# Fitting a nanobody to archaeal translation initiation factor 5A

A surface that mixes greasy side chains with amides, acids and exposed backbone poses a chemical problem: a binder must cover the nonpolar parts without leaving polar groups buried and unpaired. The strands and loops at this site on archaeal translation initiation factor 5A form such a surface, and the binder here is a nanobody.

Target sequence: MKQLSIRKTDAKSLKPGSYFIIDEEPCKVVSVEKSKPGKHGSAKANIMAIGFFDGRKRNVIMPVDRMVDVPVIDKRSATVIADLGDNLQLMDSDTYETYEVPRPKDEEMAAKIELNVGVEVWDLMGRKIITRVK

Starting nanobody: QVQLQESGGGSVQAGGSLKLSCAASGRTGSITLMGWFRQAPGQDREFVATIASNGRTNYADSVKGRFTISRDNAKNTGYLQMNSLKPEDTAVYYCAAFAKDASKSRPTKIYWGQGTQVTVSS

Folding the sequences together gives this model.
Amino acid sequence: MKQLSIRKTDAKSLKPGSYFIIDEEPCKVVSVEKSKPGKHGSAKANIMAIGFFDGRKRNVIMPVDRMVDVPVIDKRSATVIADLGDNLQLMDSDTYETYEVPRPKDEEMAAKIELNVGVEVWDLMGRKIITRVK
Amino acid sequence: QVQLQESGGGSVQAGGSLKLSCAASGRTGSITLMGWFRQAPGQDREFVATIASNGRTNYADSVKGRFTISRDNAKNTGYLQMNSLKPEDTAVYYCAAFAKDASKSRPTKIYWGQGTQVTVSS
């Protein structure tokens, strides 16, 4: 069974904590403010979101019925098998494929990294990042 | 290069115990983790347990509390004590070693043993 890496929804379904793609970056919604124009105007959503990989704040305004792209998040378990400095080498717990990911920038998470520690990895659109140290 | 030789497999009745051994030879100083994986007929190879050179262990949920991984760094040997065995534990068990490639300073390679059969009858 193939998983799609992106699916569509309309902007009115976005809420804080949702993810959607802006200019090829998956972004986490922080706030949504909806305007309610008069009886015949179309509603607008003013969305503030932060890029998942780049951390950059984005503000977009769009009709609430506009279709947006939503990333399919593939959550994986992995084990740290090497510390390479700026990167870590992981082994996927199910497939045993090995791959490199960036060392977490969050200092609390980075302090927990040791050989043989379990981690949760999110794969979004082919890019992988550690999201939790178990 | 690392070579691995498993031993200790066999047949037991459910509830029984076995201890597997894995002797490593070659560039054993480059080994950072040792582990055990298993493969039942018609299934993919499944993680069982790993142990780091500092003794930190990691277990699959299906074996926690029943299996104990250990290693003797001086002998370059890993062990898997398997207690309270179930028919579902029937598989070929493979030793694995995770070692740095001496020709490259970065990627760890996984070296596999030949496998040893464990059969648990009800």
């Amino acid at each position: 069974m193939k998983q799609l890496s992106i699916r569509k929804t309309d902007a009115k379904s976005l809420k804080p904590g949702s993810y959607f793609i802006i200019d090829e970056e998956p972004c986490k919604v922080v706030s949504v403010e909806k305007s309610k124009p008069g009886k015949h105007g179309s509603a607008k959503a003013n969305i503030m979101a932060i890029g998942f990989f780049d951390g950059r704040k984005r503000n977009v305004i769009m009709p609430v019925d506009r279709m947006v792209d939503v990333p399919v998040i593939d959550k994986r378990s992995a084990t740290v098998i090497a510390d390479l400095g700026d990167n870590l080498q992981l082994m996927d717990s199910d497939t045993y494929e090995t791959y490199e990911v960036p060392r977490p920038k969050d200092e609390e998470m980075a302090a927990k990294i040791e050989l043989n520690v379990g981690v949760e990895v999110w794969d979004l659109m082919g890019r992988k990042i550690i999201t939790r140290v178990k | 290069q690392v070579q691995l030789q498993e031993s200790g497999g066999g047949s037991v009745q459910a509830g029984g115990s076995l201890k597997l051994s894995c002797a490593a030879s070659g560039r054993t100083g480059s080994i950072t983790l040792m582990g055990w994986f298993r493969q039942a007929p018609g299934q993919d190879r499944e993680f069982v347990a790993t142990i780091a050179s500092n003794g930190r262990t990691n277990y699959a949920d299906s074996v926690k509390g029943r299996f104990t991984i250990s290693r003797d760094n001086a002998k370059n040997t890993g062990y898997l004590q398997m207690n309270s065995l179930k028919p579902e534990d029937t598989a070929v068990y493979y030793c694995a070693a995770f070692a740095k490639d001496a020709s490259k300073s970065r990627p760890t390679k996984i070296y596999w043993g030949q496998g040893t059969q464990v059969t648990v009858s009800s």

All structures and binding changes described here come from computer prediction, not from experiments. Residues are numbered sequentially along each chain, not by an antibody scheme, and CDR1 to CDR3 are the nanobody's binding loops. Every mutation is in the nanobody, and each variant is compared with the parent sequence, the best design up to that point.

## Thr50 to Tyr and Arg106 to Ser

Thr50 in CDR2 hydrogen-bonds to the target's Asn116 through both backbone and side chain, while Arg106 in CDR3 rests against target Leu84. What happens when the first becomes Tyr and the second Ser?

Result: The pair is predicted to diminish binding sharply. No reliable pose emerges. The ring may crowd Asn116, or serine may leave Leu84 uncovered, but this variant cannot separate the two.

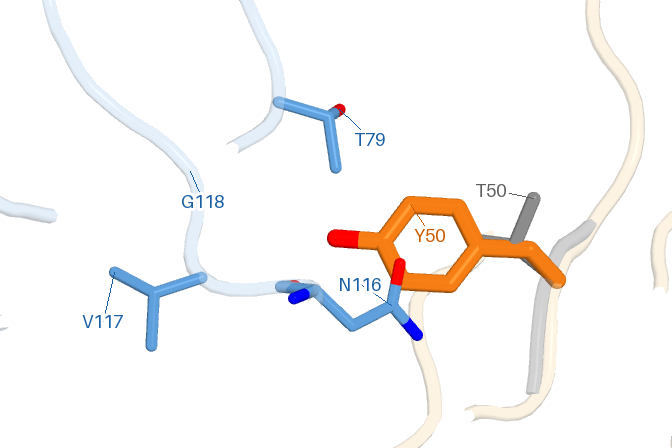
Thr50 to Tyr, overlaid on the earlier design's pose near target Thr79, Asn116, Val117 and Gly118, with the old side chain gray, the new one orange and target residues blue. These views use one predicted model apiece and draw its polar contacts as dashes; the text follows the consensus of the predictions, so the two can differ.

## Leu33 to Phe and Thr57 to Ser

Leu33 in CDR1 nestles against the target's Ile81, Leu115 and Asn116, whereas Thr57 in CDR2 only grazes Asn116. How do Phe at 33 and Ser at 57 fare together?

Result: This variant is predicted to diminish binding, and its placement is uncertain. A rigid ring may fit poorly where leucine sits, although the serine could also contribute.

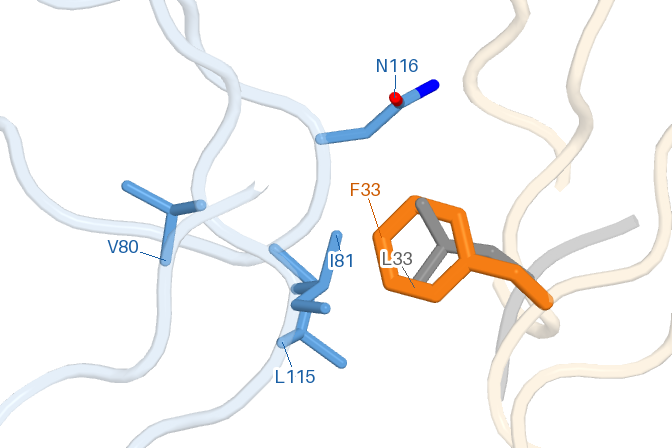
Leu33 to Phe, with target Val80, Ile81, Leu115 and Asn116.

## Thr108 to Val

Thr108 in CDR3 lies against target Ile81 and hydrogen-bonds to target Gln89 through backbone and side chain. What comes of valine, which has a methyl in place of the hydroxyl?

Result: Valine is predicted to boost binding, and it joins the parent sequence. It keeps the Ile81 contact and the backbone bond to Gln89, giving up the side-chain bond. A nonpolar group of the same shape probably suits Ile81 better and costs less to take out of water.

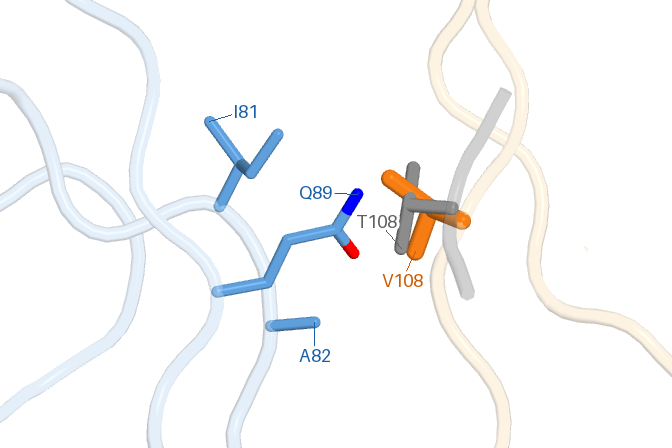
Thr108 to Val, with target Ile81, Ala82 and Gln89.

## Thr50 to Glu

Thr50 is a short, neutral hydrogen-bond partner for the target's Asn116. What does a longer, negatively charged glutamate do there?

Result: The mutation is predicted to diminish binding greatly, and the nanobody has no dependable pose. Glutamate can accept hydrogen bonds, but it may be too long for this spot, and burying its charge would be costly.

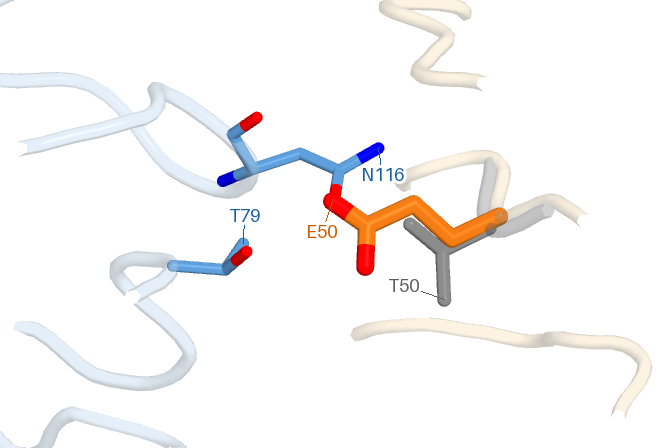
Thr50 to Glu, overlaid on the earlier design's pose near target Thr79 and Asn116.

## Arg56 to Gly and Ser105 to Gln

Arg56 in CDR2 lies across the target's Glu114, Asn116 and Val117, with a salt bridge to Glu114 and a backbone bond to Asn116. Ser105 in CDR3 has no lasting target contact. What follows from Gly at 56 and Gln at 105?

Result: Together they are predicted to diminish binding. Gly56 retains only the backbone bond, and Gln105 makes no stable contact. The nanobody's Asn58 also switches its hydrogen bond from target Thr79 to the Asn116 backbone. Lost packing at 56 is a plausible cause, though neither mutation is tested alone.

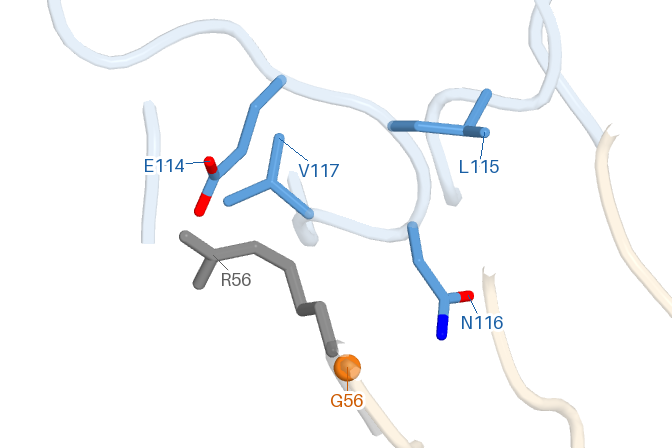
Arg56 to Gly, with target Glu114, Leu115, Asn116 and Val117.

## Leu33 to Tyr

Leu33 sits between the target's Ile81, Leu115 and Asn116. How does this partly polar spot respond to tyrosine, a ring with a hydroxyl?

Result: Tyrosine is predicted to diminish binding severely, with no trustworthy pose. This single mutation, like the earlier variant containing Phe33, suggests that the space is poorly shaped for an aromatic ring.

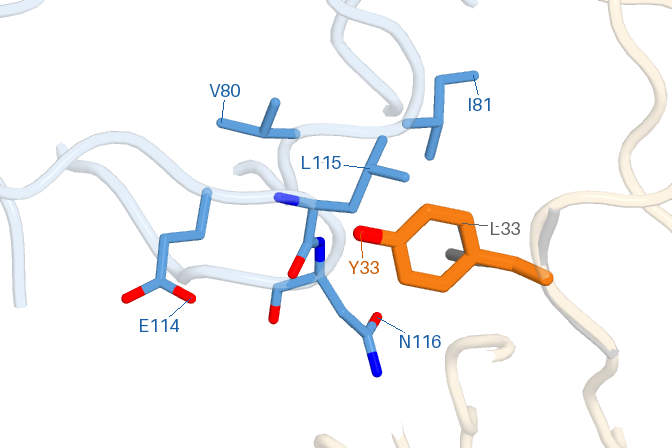
Leu33 to Tyr, overlaid on the earlier design's pose near target Val80, Ile81, Glu114, Leu115 and Asn116.

## Thr50 to Tyr

Thr50 still holds its hydrogen bonds to target Asn116. What does tyrosine do here when the nanobody's Arg106 is left in place?

Result: On its own, Tyr50 is predicted to diminish binding heavily, again leaving the pose unresolved. It could therefore account for the first variant's loss without help from Ser106. Like glutamate, it probably cannot reproduce threonine's short reach to Asn116.

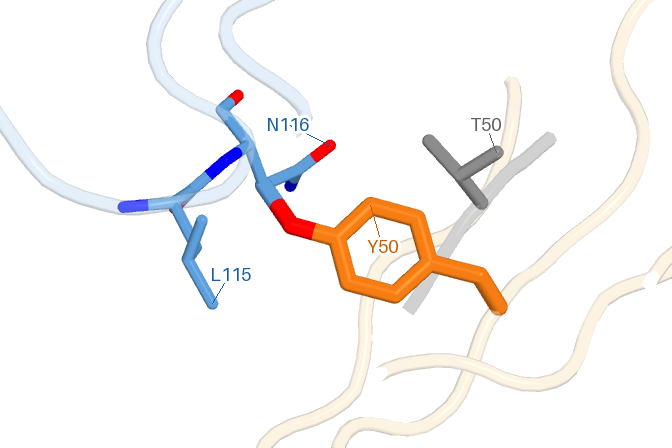
Thr50 to Tyr, with target Leu115 and Asn116.

## Thr32 to Asn and Pro107 to Arg

Thr32 in CDR1 only brushes the target's Ile81 and Leu115, and Pro107 in CDR3 is similarly loose against target Leu84, Gln89 and Glu100. What is the effect of Asn at 32 with Arg at 107?

Result: The combination is predicted to boost binding, and both mutations enter the parent sequence alongside Val108. Asn32 hydrogen-bonds to the Ile81 backbone and presses against Leu115. Arg107 lies along Leu84, Gln89 and Glu100 and forms a salt bridge with Glu100. Each turns a marginal contact into a chemically matched one, so either or both may supply the gain.

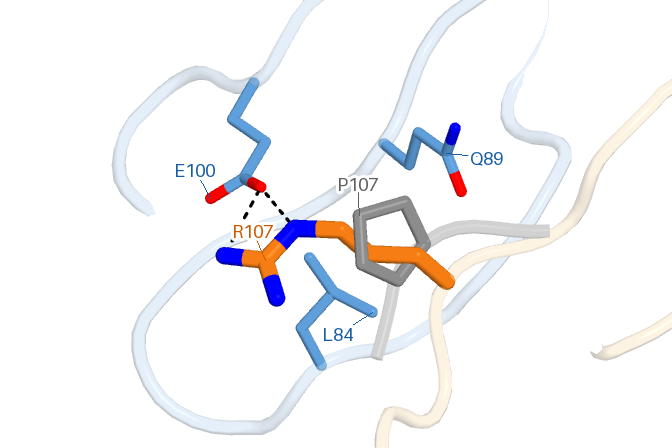
Pro107 to Arg, with target Leu84, Gln89 and Glu100.

## Lys109 to Asp

Lys109 in CDR3 has no persistent contact with the target. Does reversing its charge with aspartate matter?

Result: Predicted binding is essentially unchanged, so the parent sequence keeps lysine. Asp109 does not engage the target either, which probably explains why its charge counts for little.

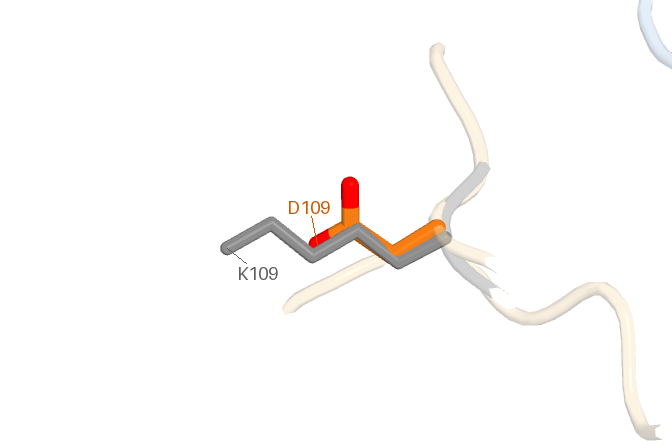
Lys109 to Asp, with no target residue close enough to be drawn.

## Leu33 to Met

Leu33 contacts the target's Ile81, Leu115 and Asn116. What about methionine, which is also nonpolar but unbranched and flexible?

Result: Binding is predicted to stay about level, and leucine remains. Met33 keeps Ile81 and Asn116 but loses Leu115. The nanobody's Ala52 now meets Asn116, and its Asn58 trades target Thr79 for hydrogen bonds to Asn116. A flexible chain seems able to adapt where rings cannot.

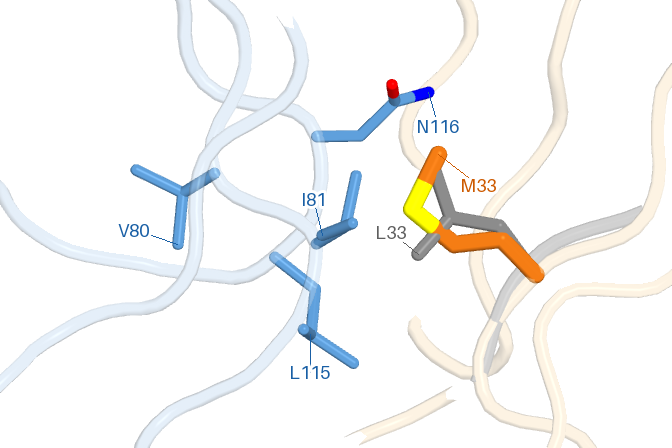
Leu33 to Met, with target Val80, Ile81, Leu115 and Asn116.

## Asn32 to Gln

Asn32 bonds to the backbone of target Ile81 and leans on target Leu115. What happens when glutamine carries the same amide one carbon farther out?

Result: The longer side chain is predicted to diminish binding and is not kept. Gln32 loses the backbone bond and only skims Leu115, while the nanobody's Val108 loses a contact it has with target Ala82 in the parent sequence. The amide apparently needs asparagine's reach to meet its partner.

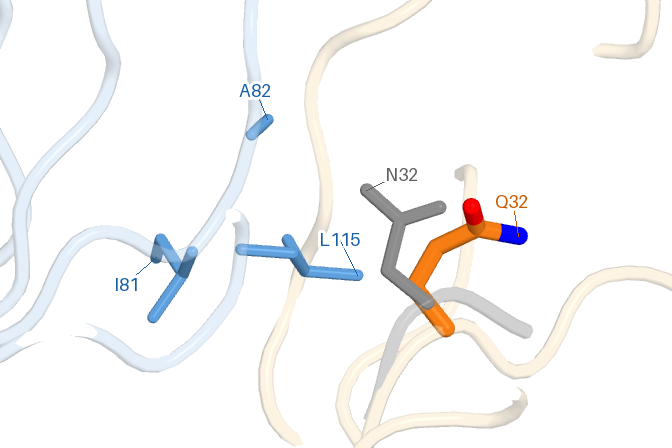
Asn32 to Gln, with target Ile81, Ala82 and Leu115.

## Asn32 to Ile and Thr50 to Ile

Asn32 bonds to the target's Ile81 backbone and touches Leu115, while Thr50 bonds to target Asn116. How does nonpolar isoleucine fare at both positions?

Result: This variant is predicted to diminish binding by a wide margin. Ile32 still contacts Leu115 but makes no bond to Ile81, and Ile50 scarcely reaches Asn116. The nanobody's Asn58 shifts from target Thr79 to Asn116. Losing hydrogen bonds at both positions is the likely cause, with each mutation's share unknown.

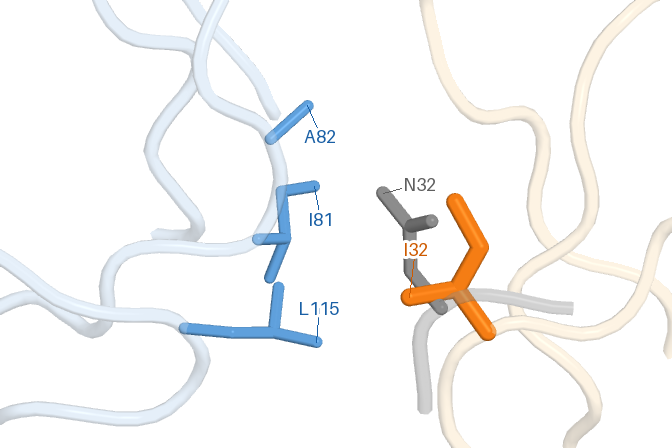
Asn32 to Ile, with target Ile81, Ala82 and Leu115.

## Leu33 to Tyr and Arg56 to Ser

Leu33 touches the target's Ile81, Leu115 and Asn116, and Arg56 spans target Glu114, Asn116 and Val117. What results from a larger Tyr at 33 with a smaller Ser at 56?

Result: The two are predicted to diminish binding steeply. Tyr33 contacts Ile81 and Asn116 and hydrogen-bonds to the backbones of target Val80 and Asn116, while Ser56 hardly touches Asn116. The nanobody's Asn32 loses its hold on Ile81 and Leu115, and Thr50 loses its backbone bond to Asn116. The ring may gain its bonds by displacing its neighbors, though serine could add to the loss.

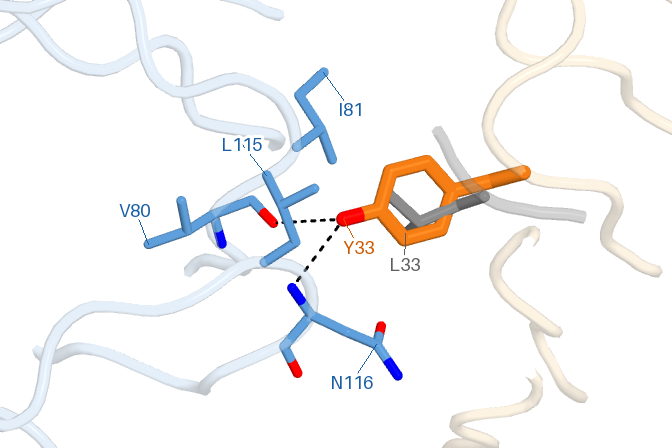
Leu33 to Tyr, with target Val80, Ile81, Leu115 and Asn116.

## Thr57 to Asn and Arg106 to Glu

Thr57 lies at the fringe of target Asn116, and Arg106 rests on target Leu84. How do Asn at 57 and Glu at 106 affect the complex?

Result: They are predicted to diminish binding drastically, and no convincing pose is found. Glu106 might be repelled by the target's nearby Asp83 and Glu100, but an effect of Asn57 cannot be excluded.

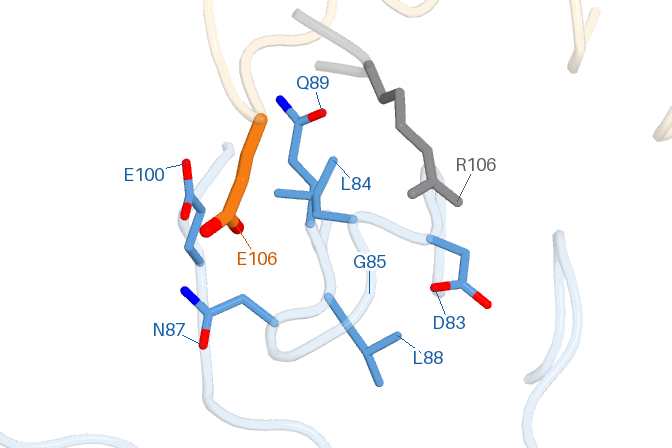
Arg106 to Glu, overlaid on the earlier design's pose near target Asp83, Leu84, Gly85, Asn87, Leu88, Gln89 and Glu100.

## Arg56 to His

Arg56 covers the target's Glu114, Asn116 and Val117 and pairs its charge with Glu114. What does a shorter, mostly neutral histidine do?

Result: Little changes in predicted binding, and arginine stays. His56 gives up Glu114 and Val117, but it packs against Asn116, keeps the backbone bond and adds a bond to that residue's backbone. The salt bridge thus seems dispensable when Asn116 remains well engaged.

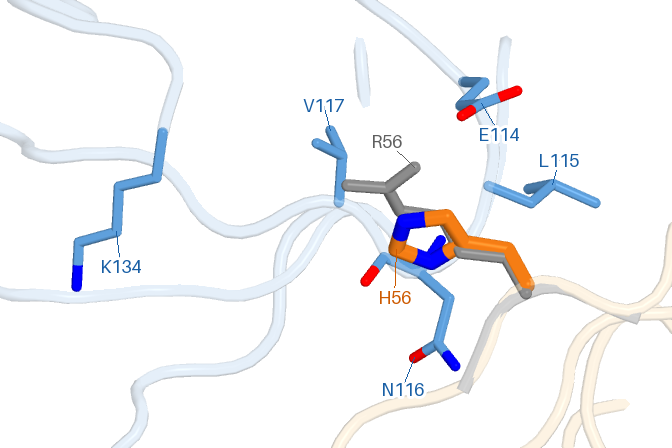
Arg56 to His, with target Glu114, Leu115, Asn116, Val117 and Lys134.

## Arg107 to Phe and Ile110 to Phe

Arg107 lies along the target's Leu84, Gln89 and Glu100, forming a salt bridge with the last. Ile110 in CDR3 now only brushes target Met91, Tyr96 and Thr98. What does phenylalanine at both positions bring?

Result: The rings are predicted to diminish binding substantially. Phe107 contacts the same residues without the salt bridge, and Phe110 settles against Met91. The nanobody's Arg106 takes over the pairing with Glu100, while its Asn58 loses the bond to target Thr79. These contacts do not readily explain so large a loss, or show which mutation causes it.

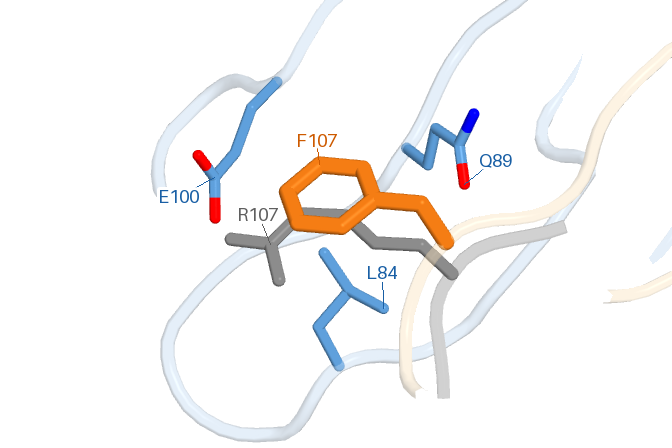
Arg107 to Phe, with target Leu84, Gln89 and Glu100.

## Arg56 to Tyr

Arg56 offers both a charge for target Glu114 and a long surface for target Asn116 and Val117. How does a large, uncharged tyrosine compare?

Result: Binding is predicted to hold roughly steady, so the parent sequence stands. Tyr56 covers the same residues and keeps the backbone bond to Asn116, although the salt bridge and the nanobody's Asn58 bond to target Thr79 disappear. With histidine, this suggests that packing matters more than charge here.

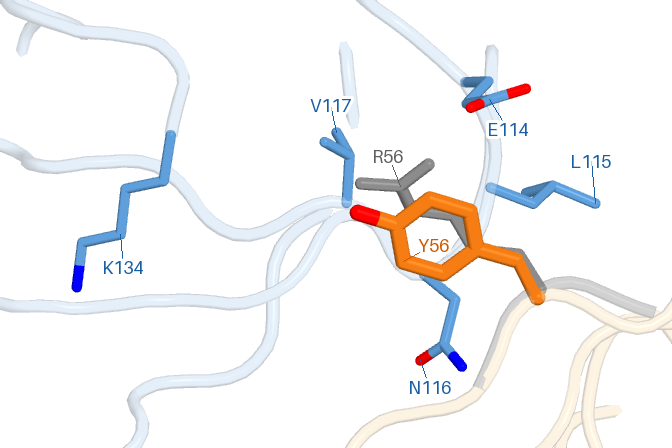
Arg56 to Tyr, with target Glu114, Leu115, Asn116, Val117 and Lys134.

## Thr32 to Asn, Pro107 to Arg and Thr108 to Val together

The best design carries these three mutations. They are predicted to boost binding greatly over the starting nanobody, with moderate confidence in the modelled interface.

Final nanobody: QVQLQESGGGSVQAGGSLKLSCAASGRTGSINLMGWFRQAPGQDREFVATIASNGRTNYADSVKGRFTISRDNAKNTGYLQMNSLKPEDTAVYYCAAFAKDASKSRRVKIYWGQGTQVTVSS

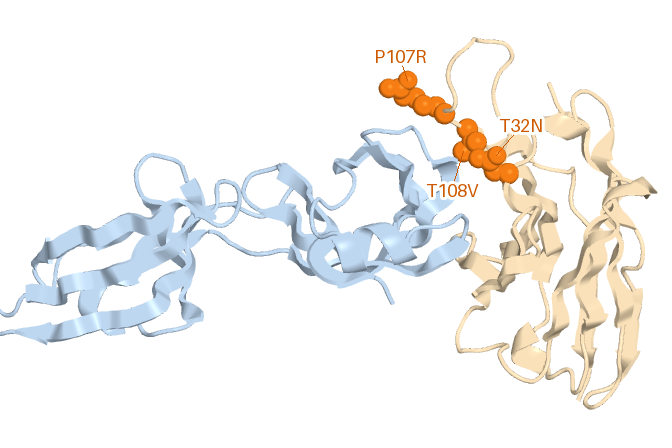
The final complex, with the target pale blue, the nanobody pale orange and side chains that differ from the start as orange spheres.

## What this target wants from a binder

Around target Ile81, the predictions favor nonpolar side chains of modest size: Val at nanobody position 108 and Leu or Met at 33. They also favor Asn at 32, the right length to bond to the Ile81 backbone. The nanobody's Phe98 adds cover for target Ile81 and Met91, and its framework Phe37 and Phe47 meet target Tyr96, though none of these is varied.

At target Asn116, the predictions favor a small, polar Thr at 50 and a sizable residue at 56, whether Arg, His or Tyr. Near target Leu84 and Glu100 they favor arginines at 106 and 107, although that evidence comes only from paired mutations. Position 109 tolerates either charge.

The clearest things to avoid, by these predictions, are Tyr at 33, Tyr or Glu at 50, and Gln at 32. Phe at 33, 107 or 110, Ile at 32 or 50, very small residues at 56 and an acid at 106 are also suspect, but each appears only alongside another mutation.